# Interface swaps in an antibody Fv against a Bacteroidota pyridoxamine 5'-phosphate oxidase N-terminal domain-containing protein

Target sequence: MDNKFLFDYIHQHRIAVLSTVNKENKPQSALIGIAISNKLEIIFDTVKYTRKYANLNLHAEVSLVIGWNDETTVQYEGKVRELGTSKEDDEYRQIYYEVYPDGRNRAANWPGLVHFVIEPTWIRYSNFNEPVKIDEVNF

Starting Fv: VH: EVQLVESGGGLVQPGGSLRLSCSASGFTVGDDSNHWVRQVPGKGLVWISFTADDGDDPAYADSVRGRFIISRDNAKNTLYLEMNNLRGEDTAVYYCARFYGDYQDWGQGTLVTVSS VL: DIQLTQSPDSLAVSLGERATINCKSSQSLLYFGDEMSDLNWYQQRPGQPPRLLIHWAKNRASGVPDRFSGSGFGTDFTLTITSLQAEDVAIYYCQQVLSVTQTFGQGTKLEIK

Backbone model:
Amino acid sequence: MDNKFLFDYIHQHRIAVLSTVNKENKPQSALIGIAISNKLEIIFDTVKYTRKYANLNLHAEVSLVIGWNDETTVQYEGKVRELGTSKEDDEYRQIYYEVYPDGRNRAANWPGLVHFVIEPTWIRYSNFNEPVKIDEVNF
Amino acid sequence: EVQLVESGGGLVQPGGSLRLSCSASGFTVGDDSNHWVRQVPGKGLVWISFTADDGDDPAYADSVRGRFIISRDNAKNTLYLEMNNLRGEDTAVYYCARFYGDYQDWGQGTLVTVSS
Amino acid sequence: DIQLTQSPDSLAVSLGERATINCKSSQSLLYFGDEMSDLNWYQQRPGQPPRLLIHWAKNRASGVPDRFSGSGFGTDFTLTITSLQAEDVAIYYCQQVLSVTQTFGQGTKLEIK
């Protein structure tokens, strides 16, 4: 399994379940719309007034589930940071907008809209069709 | 101090054209979301158009799509609204506005009157 | 387009009393799993441009007194003003920005009784 396979799988799914940890160390999950870079970084948007935003400011480590059809799935772990105004961060936002063009409207008009990038630390692809295949990448 | 000042309003005949300007100070128009909103005197607010920091994908209300063009000149720190094929229902005070995070700044408005 | 309907069209309230303004959306204003409704409230005093009061249905904008509060979820929203003051005489508008084509409610005029 190579990085292009993971990229194609994740890119195709566009939606993930994001798990975060609150101030009481309890897990909370939410759907997010995602885009992925060639380095397998994940970009998503959210609003400062959500539970996930508060959790991410306390605990930058996250877990995602991506894909659940055809007996296949990806589990993805990583660390987040909030995008700022740098040119590099603008490039991450461009990757996101290619997948979600309406994201430009949100960024322009929604109070408190922010973007995050997730740097992967561990990814597992599982295919439970016979023969079963489970592949992992460590970063 | 942030300020937005609209200009270019006036009396125009139906079918005519007019270009509104919004001069900005205290911030850079190219860094923010900029909007035009109009209000018929004594009536409610109607959103018209916006452009974002990269300017490549402006949006318009259906009532003005194809007739109005939003643009900006970053060197002059000015937002524009080019209004073509004007109709009586376009008579209103036109506001420019800046949306910046949780903050908004609005100009004082310029009156456009379309009358035959 | 998403239509916003305010009620009442006008109301008169005594100084120090409570004013309540409602806004109903033709569609849900929830964004994608965030539990947040994309609904803003504005105040427009006579002869002035609009002023943002509330965003995301219930979050006061910077510098807005805490006598202003917003509530609601999905399609039904309320702006509440407690301890009404003379400077609160204005027209109040709700706005949605969920859609690219943003819309305002028709406005509610608040007067002193």
């Amino acid at each position: 399994m190579d990085n292009k396979f993971l990229f194609d799988y994740i890119h195709q799914h566009r939606i993930a379940v994001l798990s975060t940890v609150n101030k009481e160390n309890k897990p909370q999950s939410a759907l997010i719309g995602i885009a992925i870079s060639n380095k397998l970084e994940i970009i998503f948007d959210t609003v400062k007034y959500t539970r996930k935003y508060a959790n991410l400011n306390l605990h930058a480590e996250v877990s995602l589930v991506i894909g659940w059809n055809d007996e296949t799935t990806v589990q993805y772990e990583g660390k987040v940071r909030e995008l700022g105004t740098s040119k590099e961060d603008d490039e991450y936002r461009q990757i996101y907008y290619e997948v979600y063009p309406d994201g430009r409207n949100r960024a322009a008009n929604w109070p408190g809209l922010v973007h995050f990038v997730i740097e992967p630390t561990w990814i597992r692809y599982s295919n439970f069709n016979e023969p079963v295949k489970i592949d992992e990448v460590n970063f | 101090e942030v300020q937005l000042v609209e200009s270019g309003g006036g009396l125009v005949q139906p079918g005519g054209s007019l270009r509104l300007s919004c001069s900005a100070s205290g911030f850079t128009v190219g860094d923010d979301s900029n909007h035009w909103v109009r209000q018929v005197p004594g009536k409610g607010l109607v959103w018209i158009s916006f452009t974002a920091d990269d300017g490549d994908d402006p949006a318009y209300a259906d009532s003005v799509r194809g007739r109005f063009i939003i643009s900006r000149d970053n060197a002059k720190n000015t937002l524009y609204l080019e209004m073509n094929n004007l109709r009586g229902e376009d008579t209103a005070v036109y506001y420019c506005a800046r949306f910046y995070g949780d903050y908004q700044d609005w100009g004082q408005g310029t009156l456009v009157t379309v009358s035959s | 387009d998403i239509q916003l309907t305010q009620s009442p069209d006008s109301l008169a309230v005594s100084l120090g009393e409570r004013a309540t303004i409602n806004c109903k959306s033709s569609q849900s204003l929830l964004y994608f799993g965030d539990e947040m409704s994309d609904l803003n409230w504005y105040q427009q005093r006579p002869g002035q441009p609009p002023r943002l009061l509330i965003h995301w249905a219930k979050n006061r904008a910077s510098g807005v007194p805490d006598r202003f509060s917003g509530s609601g979820f999905g399609t039904d929203f309320t702006l509440t003003i407690t301890s009404l003051q003379a400077e609160d005489v204005a027209i109040y508008y709700c706005q949605q920005v969920l859609s690219v084509t943003q819309t305002f409610g028709q406005g509610t005029k608040l007067e002193i009784k």

The site spans a helical stretch of the target (R104 to N109), the following loop (W110 to G112), and a patch including L31, D45, V47, Y49 and K52. All structures are modelled, and all binding effects are predicted from them rather than measured.

Numbering is sequential along each chain. Antibody residues are labelled heavy-chain or light-chain, and unlabelled residues are the target's. Each mutant is built on and compared with the template, the best design so far.

## Heavy-chain D57Y/F99N

Heavy-chain D57 (CDR-H2) grazes R104, and heavy-chain F99 (CDR-H3) grazes A108 and N109. The pair of swaps is predicted to be strongly affinity-reducing, and the template stands. The mutant cannot be placed reliably on the target, so contacts neither explain the loss nor assign it to one swap.

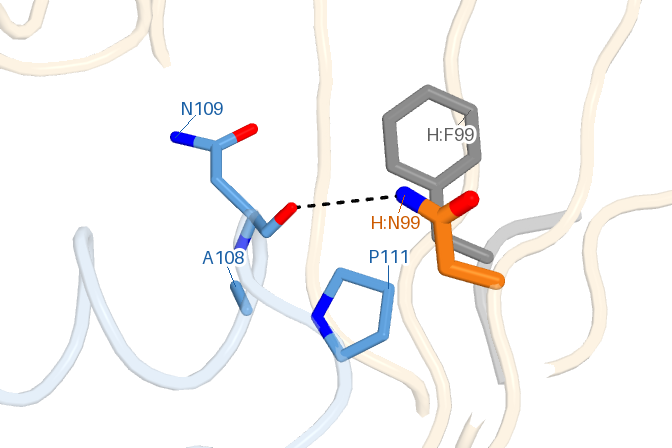
Heavy-chain F99N, with the old side chain gray, the new one orange, and target A108, N109 and P111 blue. In every panel, a dashed line is a polar contact in that particular model; a bond that most other predictions lack is treated as absent in the text.

## Light-chain D38V

Light-chain D38 (CDR-L1) lies against W110 and hydrogen-bonds to it. The bottom line is improved predicted binding, and the mutant becomes the template. Valine keeps only the packing, while heavy-chain D56 gains a salt bridge to R104. The indole probably prefers a nonpolar neighbour to a carboxylate, which is costly to strip of water.

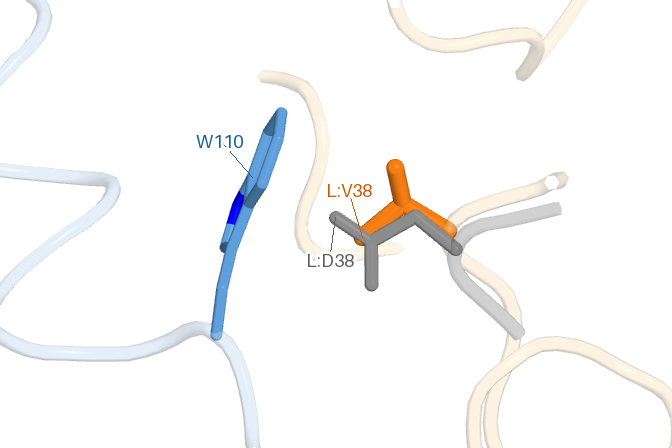
Light-chain D38V beside target W110.

## Heavy-chain S33A

In this template, heavy-chain S33 (CDR-H1) simply rests against A108. Next to the template, the mutant is predicted to bind about equally well, and it is not kept. Alanine makes the same contact, suggesting that the hydroxyl adds little in this setting.

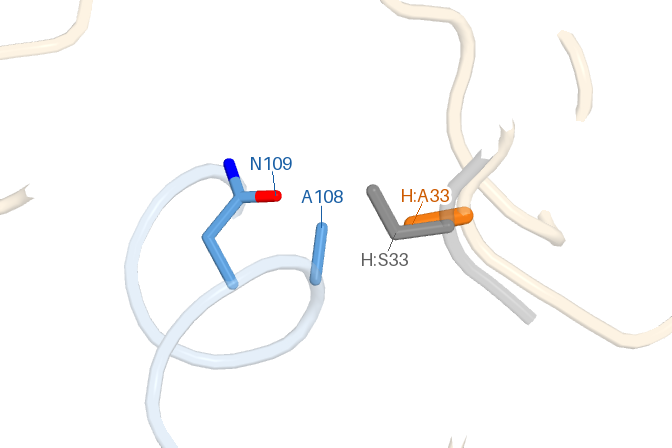
Heavy-chain S33A with target A108 and N109.

## Light-chain F32N

Light-chain F32 (CDR-L1) covers I15, L31 and I32. The computed outcome is a loss of binding, so phenylalanine stays. Asparagine finds no lasting contact and is probably too small and polar for this hydrophobic patch.

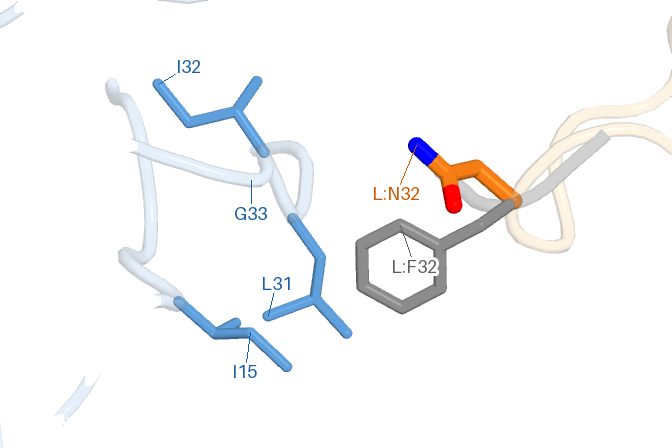
Light-chain F32N near target I15, L31, I32 and G33.

## Heavy-chain F50V

Heavy-chain F50 (CDR-H2) sits against A108 and N109. The swap is modelled as affinity-reducing and is dropped. Valine only brushes N109, and light-chain contacts with V47 and I32 also lapse. The shorter side chain likely leaves a gap beside the helix.

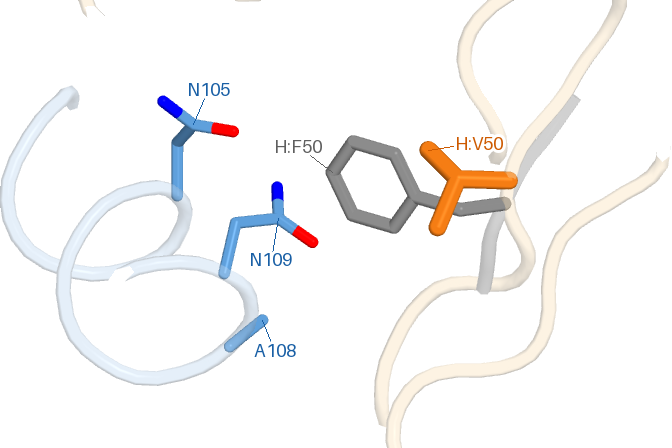
Heavy-chain F50V facing target N105, A108 and N109.

## Light-chain V97I

Light-chain V97 (CDR-L3) packs against W110 and hydrogen-bonds to it through the backbone. The prediction comes down to greatly improved binding, and the swap joins the template. Isoleucine retains these interactions and adds a backbone hydrogen bond to N105. Its extra carbon may fill the space beside W110 better and settle the loop against the helix.

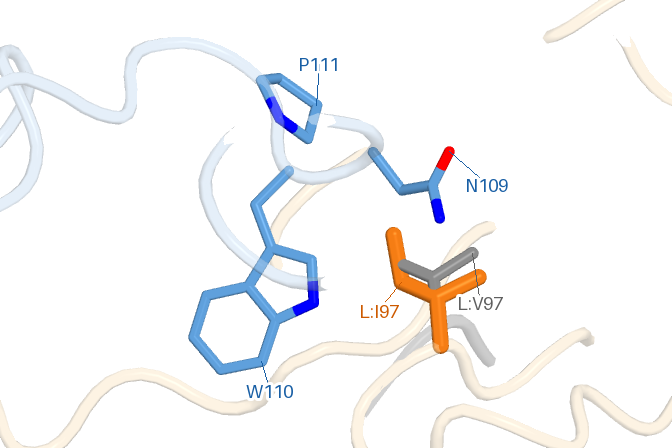
Light-chain V97I with target N109, W110 and P111.

## Light-chain W56S/N59V

In CDR-L2, light-chain W56 contacts V47, Y49, W110 and P111 and hydrogen-bonds to the P111 backbone, while light-chain N59 skims Y49. Compared with the template, the mutant is expected to bind about as well, and neither swap is kept. Serine scarcely reaches Y49, but valine packs against it, and CDR-L1 gains contacts with G33, D45 and V47. These gains may offset the missing indole, although the swaps are not tested separately.

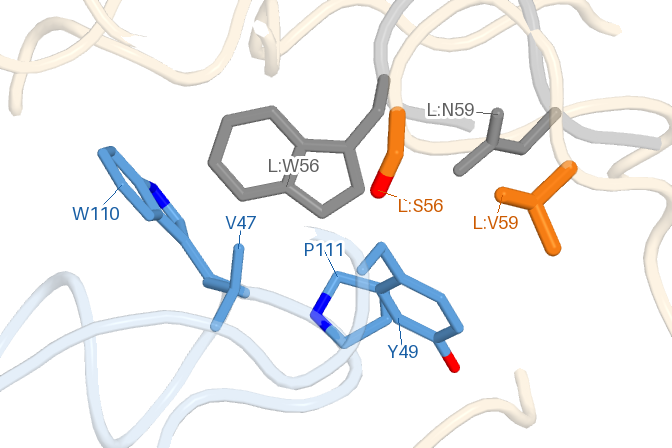
Light-chain W56S/N59V near target V47, Y49, W110 and P111.

## Heavy-chain D57Y/light-chain L98F

Heavy-chain D57 has no persistent contact here, and light-chain L98 (CDR-L3) leans on W110. The predicted outcome is a gain in binding, and both swaps enter the template. Tyrosine lies along R104, N105 and A108, while phenylalanine keeps the W110 contact and adds a backbone hydrogen bond to N105. The R104 salt bridge passes from heavy-chain D56 to heavy-chain D53.

Either ring could account for the gain. Because the tyrosine is tolerated here, heavy-chain F99N is the likelier cause of the first mutant's loss, though the backgrounds differ.

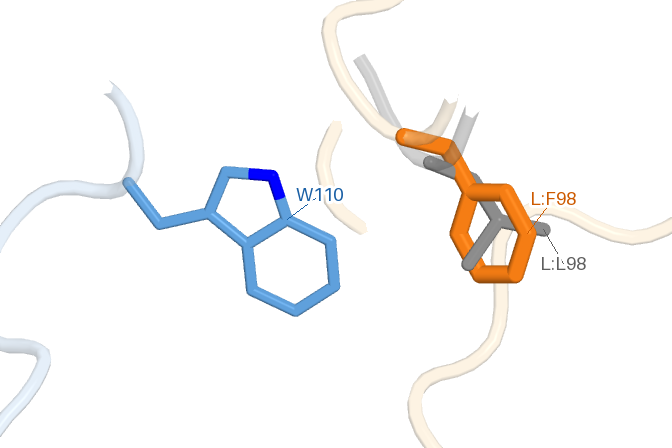
Light-chain L98F beside target W110.

## Light-chain Y31F

Light-chain Y31 (CDR-L1) hydrogen-bonds to D45 and R106 and packs against R106 and W110. The swap is computed to be affinity-reducing, so tyrosine stays. Phenylalanine preserves the packing and reaches V47, but the hydrogen bonds are gone. The hydroxyl probably matters because it satisfies charged target groups beside the ring.

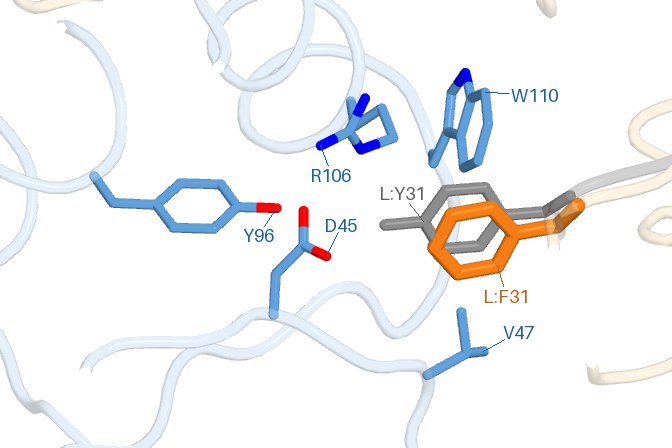
Light-chain Y31F among target D45, V47, Y96, R106 and W110.

## Light-chain F98P

Light-chain F98 rests on W110, with its backbone hydrogen-bonded to N105. The bottom line is much poorer predicted binding, and the template is unchanged. Proline hardly meets W110, and the bond to N105 disappears. Lacking an amide hydrogen and restricting the backbone, it likely disturbs the loop as well as removing the aromatic surface.

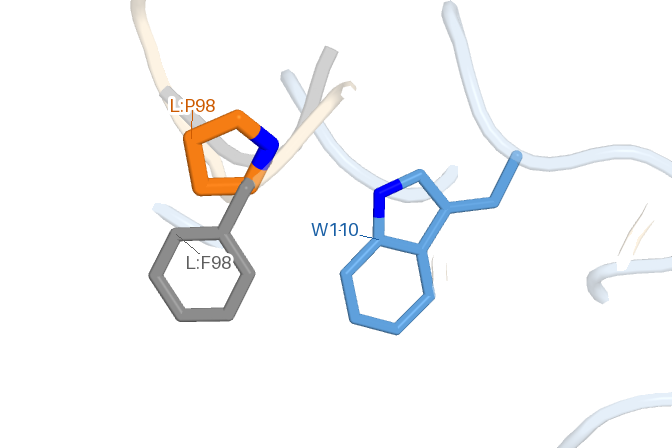
Light-chain F98P near target W110.

## Light-chain V100E

Light-chain V100 (CDR-L3) touches N105. Next to the template, the mutant is modelled as binding about equally well, and it is not adopted. Glutamate makes the same contact without forming a salt bridge, which suggests a position that tolerates charge but gains nothing from it.

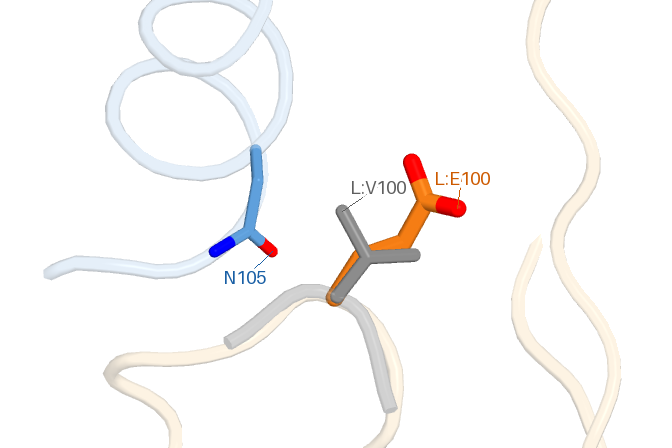
Light-chain V100E beside target N105.

## Light-chain V38P

Light-chain V38 packs against W110. The expected outcome is no real change in binding, and valine stays. Proline also meets W110, consistent with a small nonpolar residue being sufficient. Some heavy-chain contacts with R104, N105 and A108 lapse without evident cost.

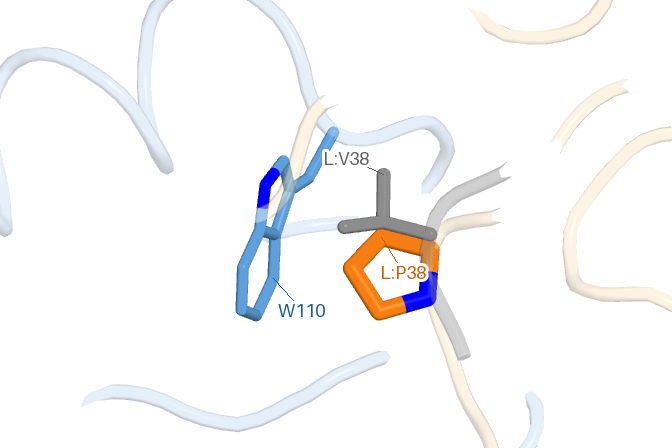
Light-chain V38P next to target W110.

## Heavy-chain S33T

Heavy-chain S33 now hydrogen-bonds to N109 and the A108 backbone, besides packing against A108. The swap is predicted to be affinity-neutral and is not kept. Threonine retains only the bond to the A108 backbone, while heavy-chain F50 regains contact with N109. Preserving the hydroxyl may be enough.

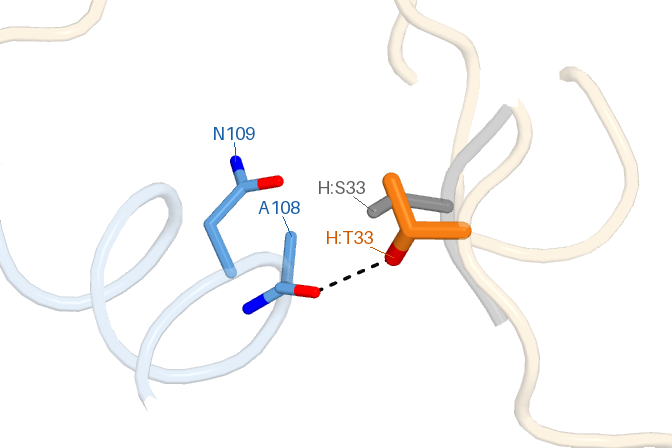
Heavy-chain S33T with target A108 and N109.

## Heavy-chain F99W

Heavy-chain F99 makes only glancing contact with N109. On balance, predicted binding is unaffected, and the template stands. Tryptophan packs against N109, but heavy-chain S33 loses its packing with A108, so the larger ring may merely trade contacts.

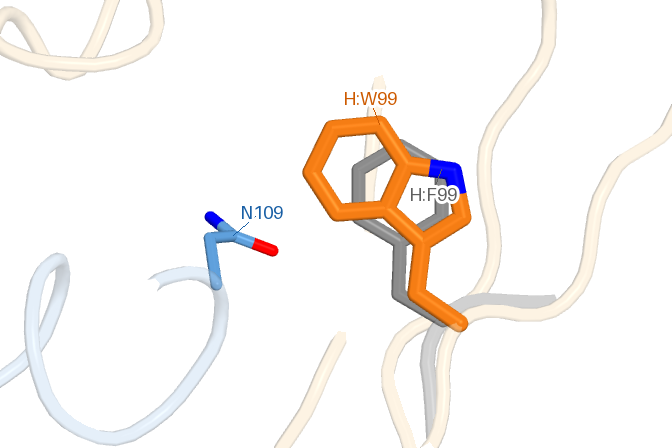
Heavy-chain F99W beside target N109.

## Heavy-chain S33R/light-chain F98W

Heavy-chain S33 hydrogen-bonds to A108 and N109, and light-chain F98 engages N105 and W110. Relative to the template, the mutant is predicted to bind far worse, and it is discarded. Tryptophan reproduces the phenylalanine's contacts, whereas arginine touches A108 without the serine's hydrogen bonds. R104 loses both heavy-chain D53 and heavy-chain Y57 as partners. A bulky cation may be unwelcome by this arginine-bearing helix, but crowding by tryptophan cannot be excluded.

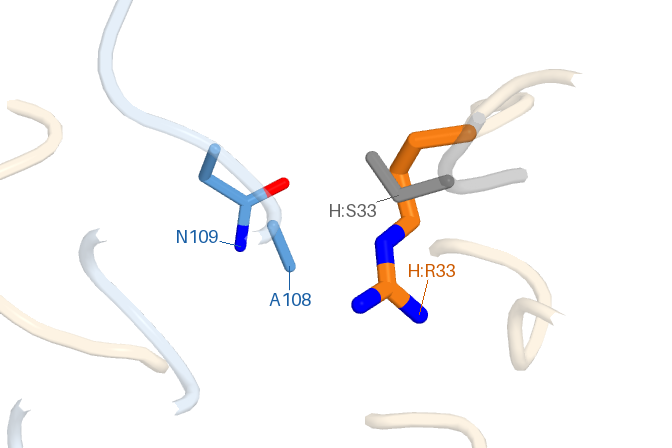
Heavy-chain S33R facing target A108 and N109.

## Heavy-chain S33A on the current template

The alanine swap recurs, now with heavy-chain S33 hydrogen-bonded to N109 and the A108 backbone. The computed outcome is a loss of binding, so serine stays. Alanine keeps only the packing against A108, and CDR-H2 loses some contacts with the helix. The contrast with the earlier neutral result suggests that the hydroxyl counts when it is positioned to form hydrogen bonds.

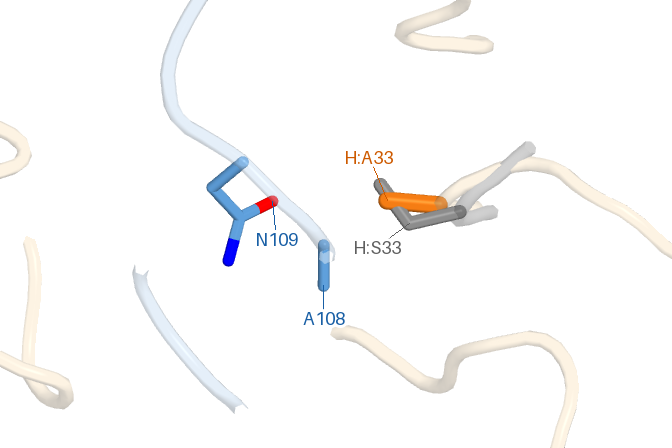
Heavy-chain S33A beside target A108 and N109.

## Light-chain D34K

Light-chain D34 (CDR-L1) sits against T50 and forms a salt bridge with K52. The swap is predicted to be affinity-reducing and is dropped. Lysine puts a positive charge close to K52, most likely turning attraction into repulsion.

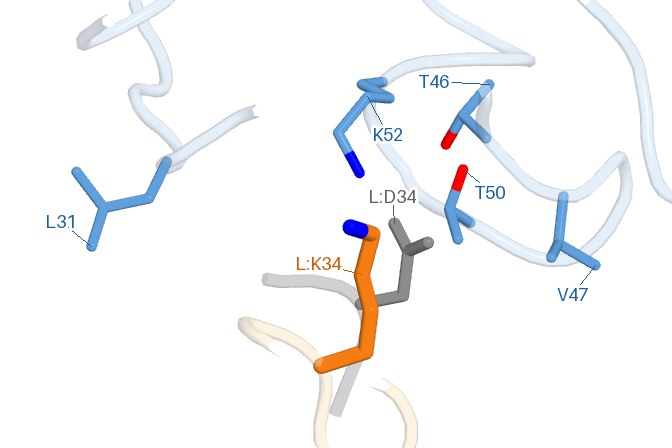
Light-chain D34K near target L31, T46, V47, T50 and K52.

## The resulting design

The best design carries heavy-chain D57Y and light-chain D38V/V97I/L98F. It is predicted to bind far better than the starting Fv, and its interface is modelled with confidence.

Final Fv: VH: EVQLVESGGGLVQPGGSLRLSCSASGFTVGDDSNHWVRQVPGKGLVWISFTADDGDYPAYADSVRGRFIISRDNAKNTLYLEMNNLRGEDTAVYYCARFYGDYQDWGQGTLVTVSS VL: DIQLTQSPDSLAVSLGERATINCKSSQSLLYFGDEMSVLNWYQQRPGQPPRLLIHWAKNRASGVPDRFSGSGFGTDFTLTITSLQAEDVAIYYCQQIFSVTQTFGQGTKLEIK

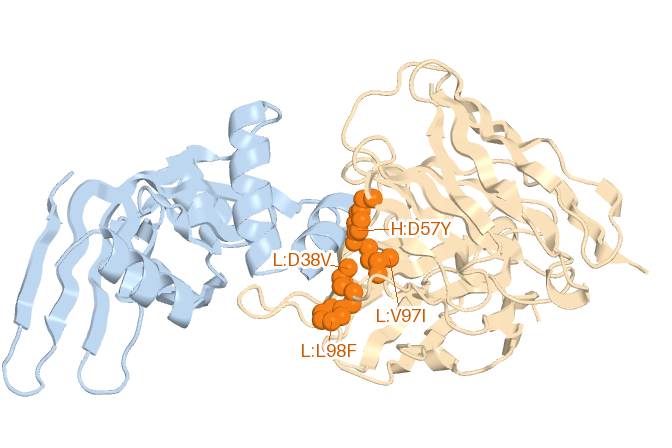
The whole final complex, with the target pale blue, the antibody pale orange, and side chains that differ from the start as orange spheres.

## What the target wants from a binder

The predictions favor nonpolar packing around W110: valine or proline at light-chain 38, isoleucine at light-chain 97, and a CDR-L3 backbone able to hydrogen-bond to N105. Phenylalanine at light-chain 98 and tyrosine at heavy-chain 57 are favored as a pair. Phenylalanine is also preferred at light-chain 32, by L31, and at heavy-chain 50, near the helix.

The favored polar groups have specific partners: tyrosine at light-chain 31 for D45 and R106, aspartate at light-chain 34 for K52, and serine or threonine at heavy-chain 33 for the A108 backbone. Light-chain V100E, light-chain W56S/N59V and heavy-chain F99W are tolerated without predicted benefit.

The predictions argue against proline at light-chain 98, positive charge facing K52, smaller replacements at light-chain 32 or heavy-chain 50, and removal of hydrogen-bonded hydroxyls. Heavy-chain F99N, heavy-chain S33R and light-chain F98W remain suspect, since each appears only in a double mutant with a large predicted loss.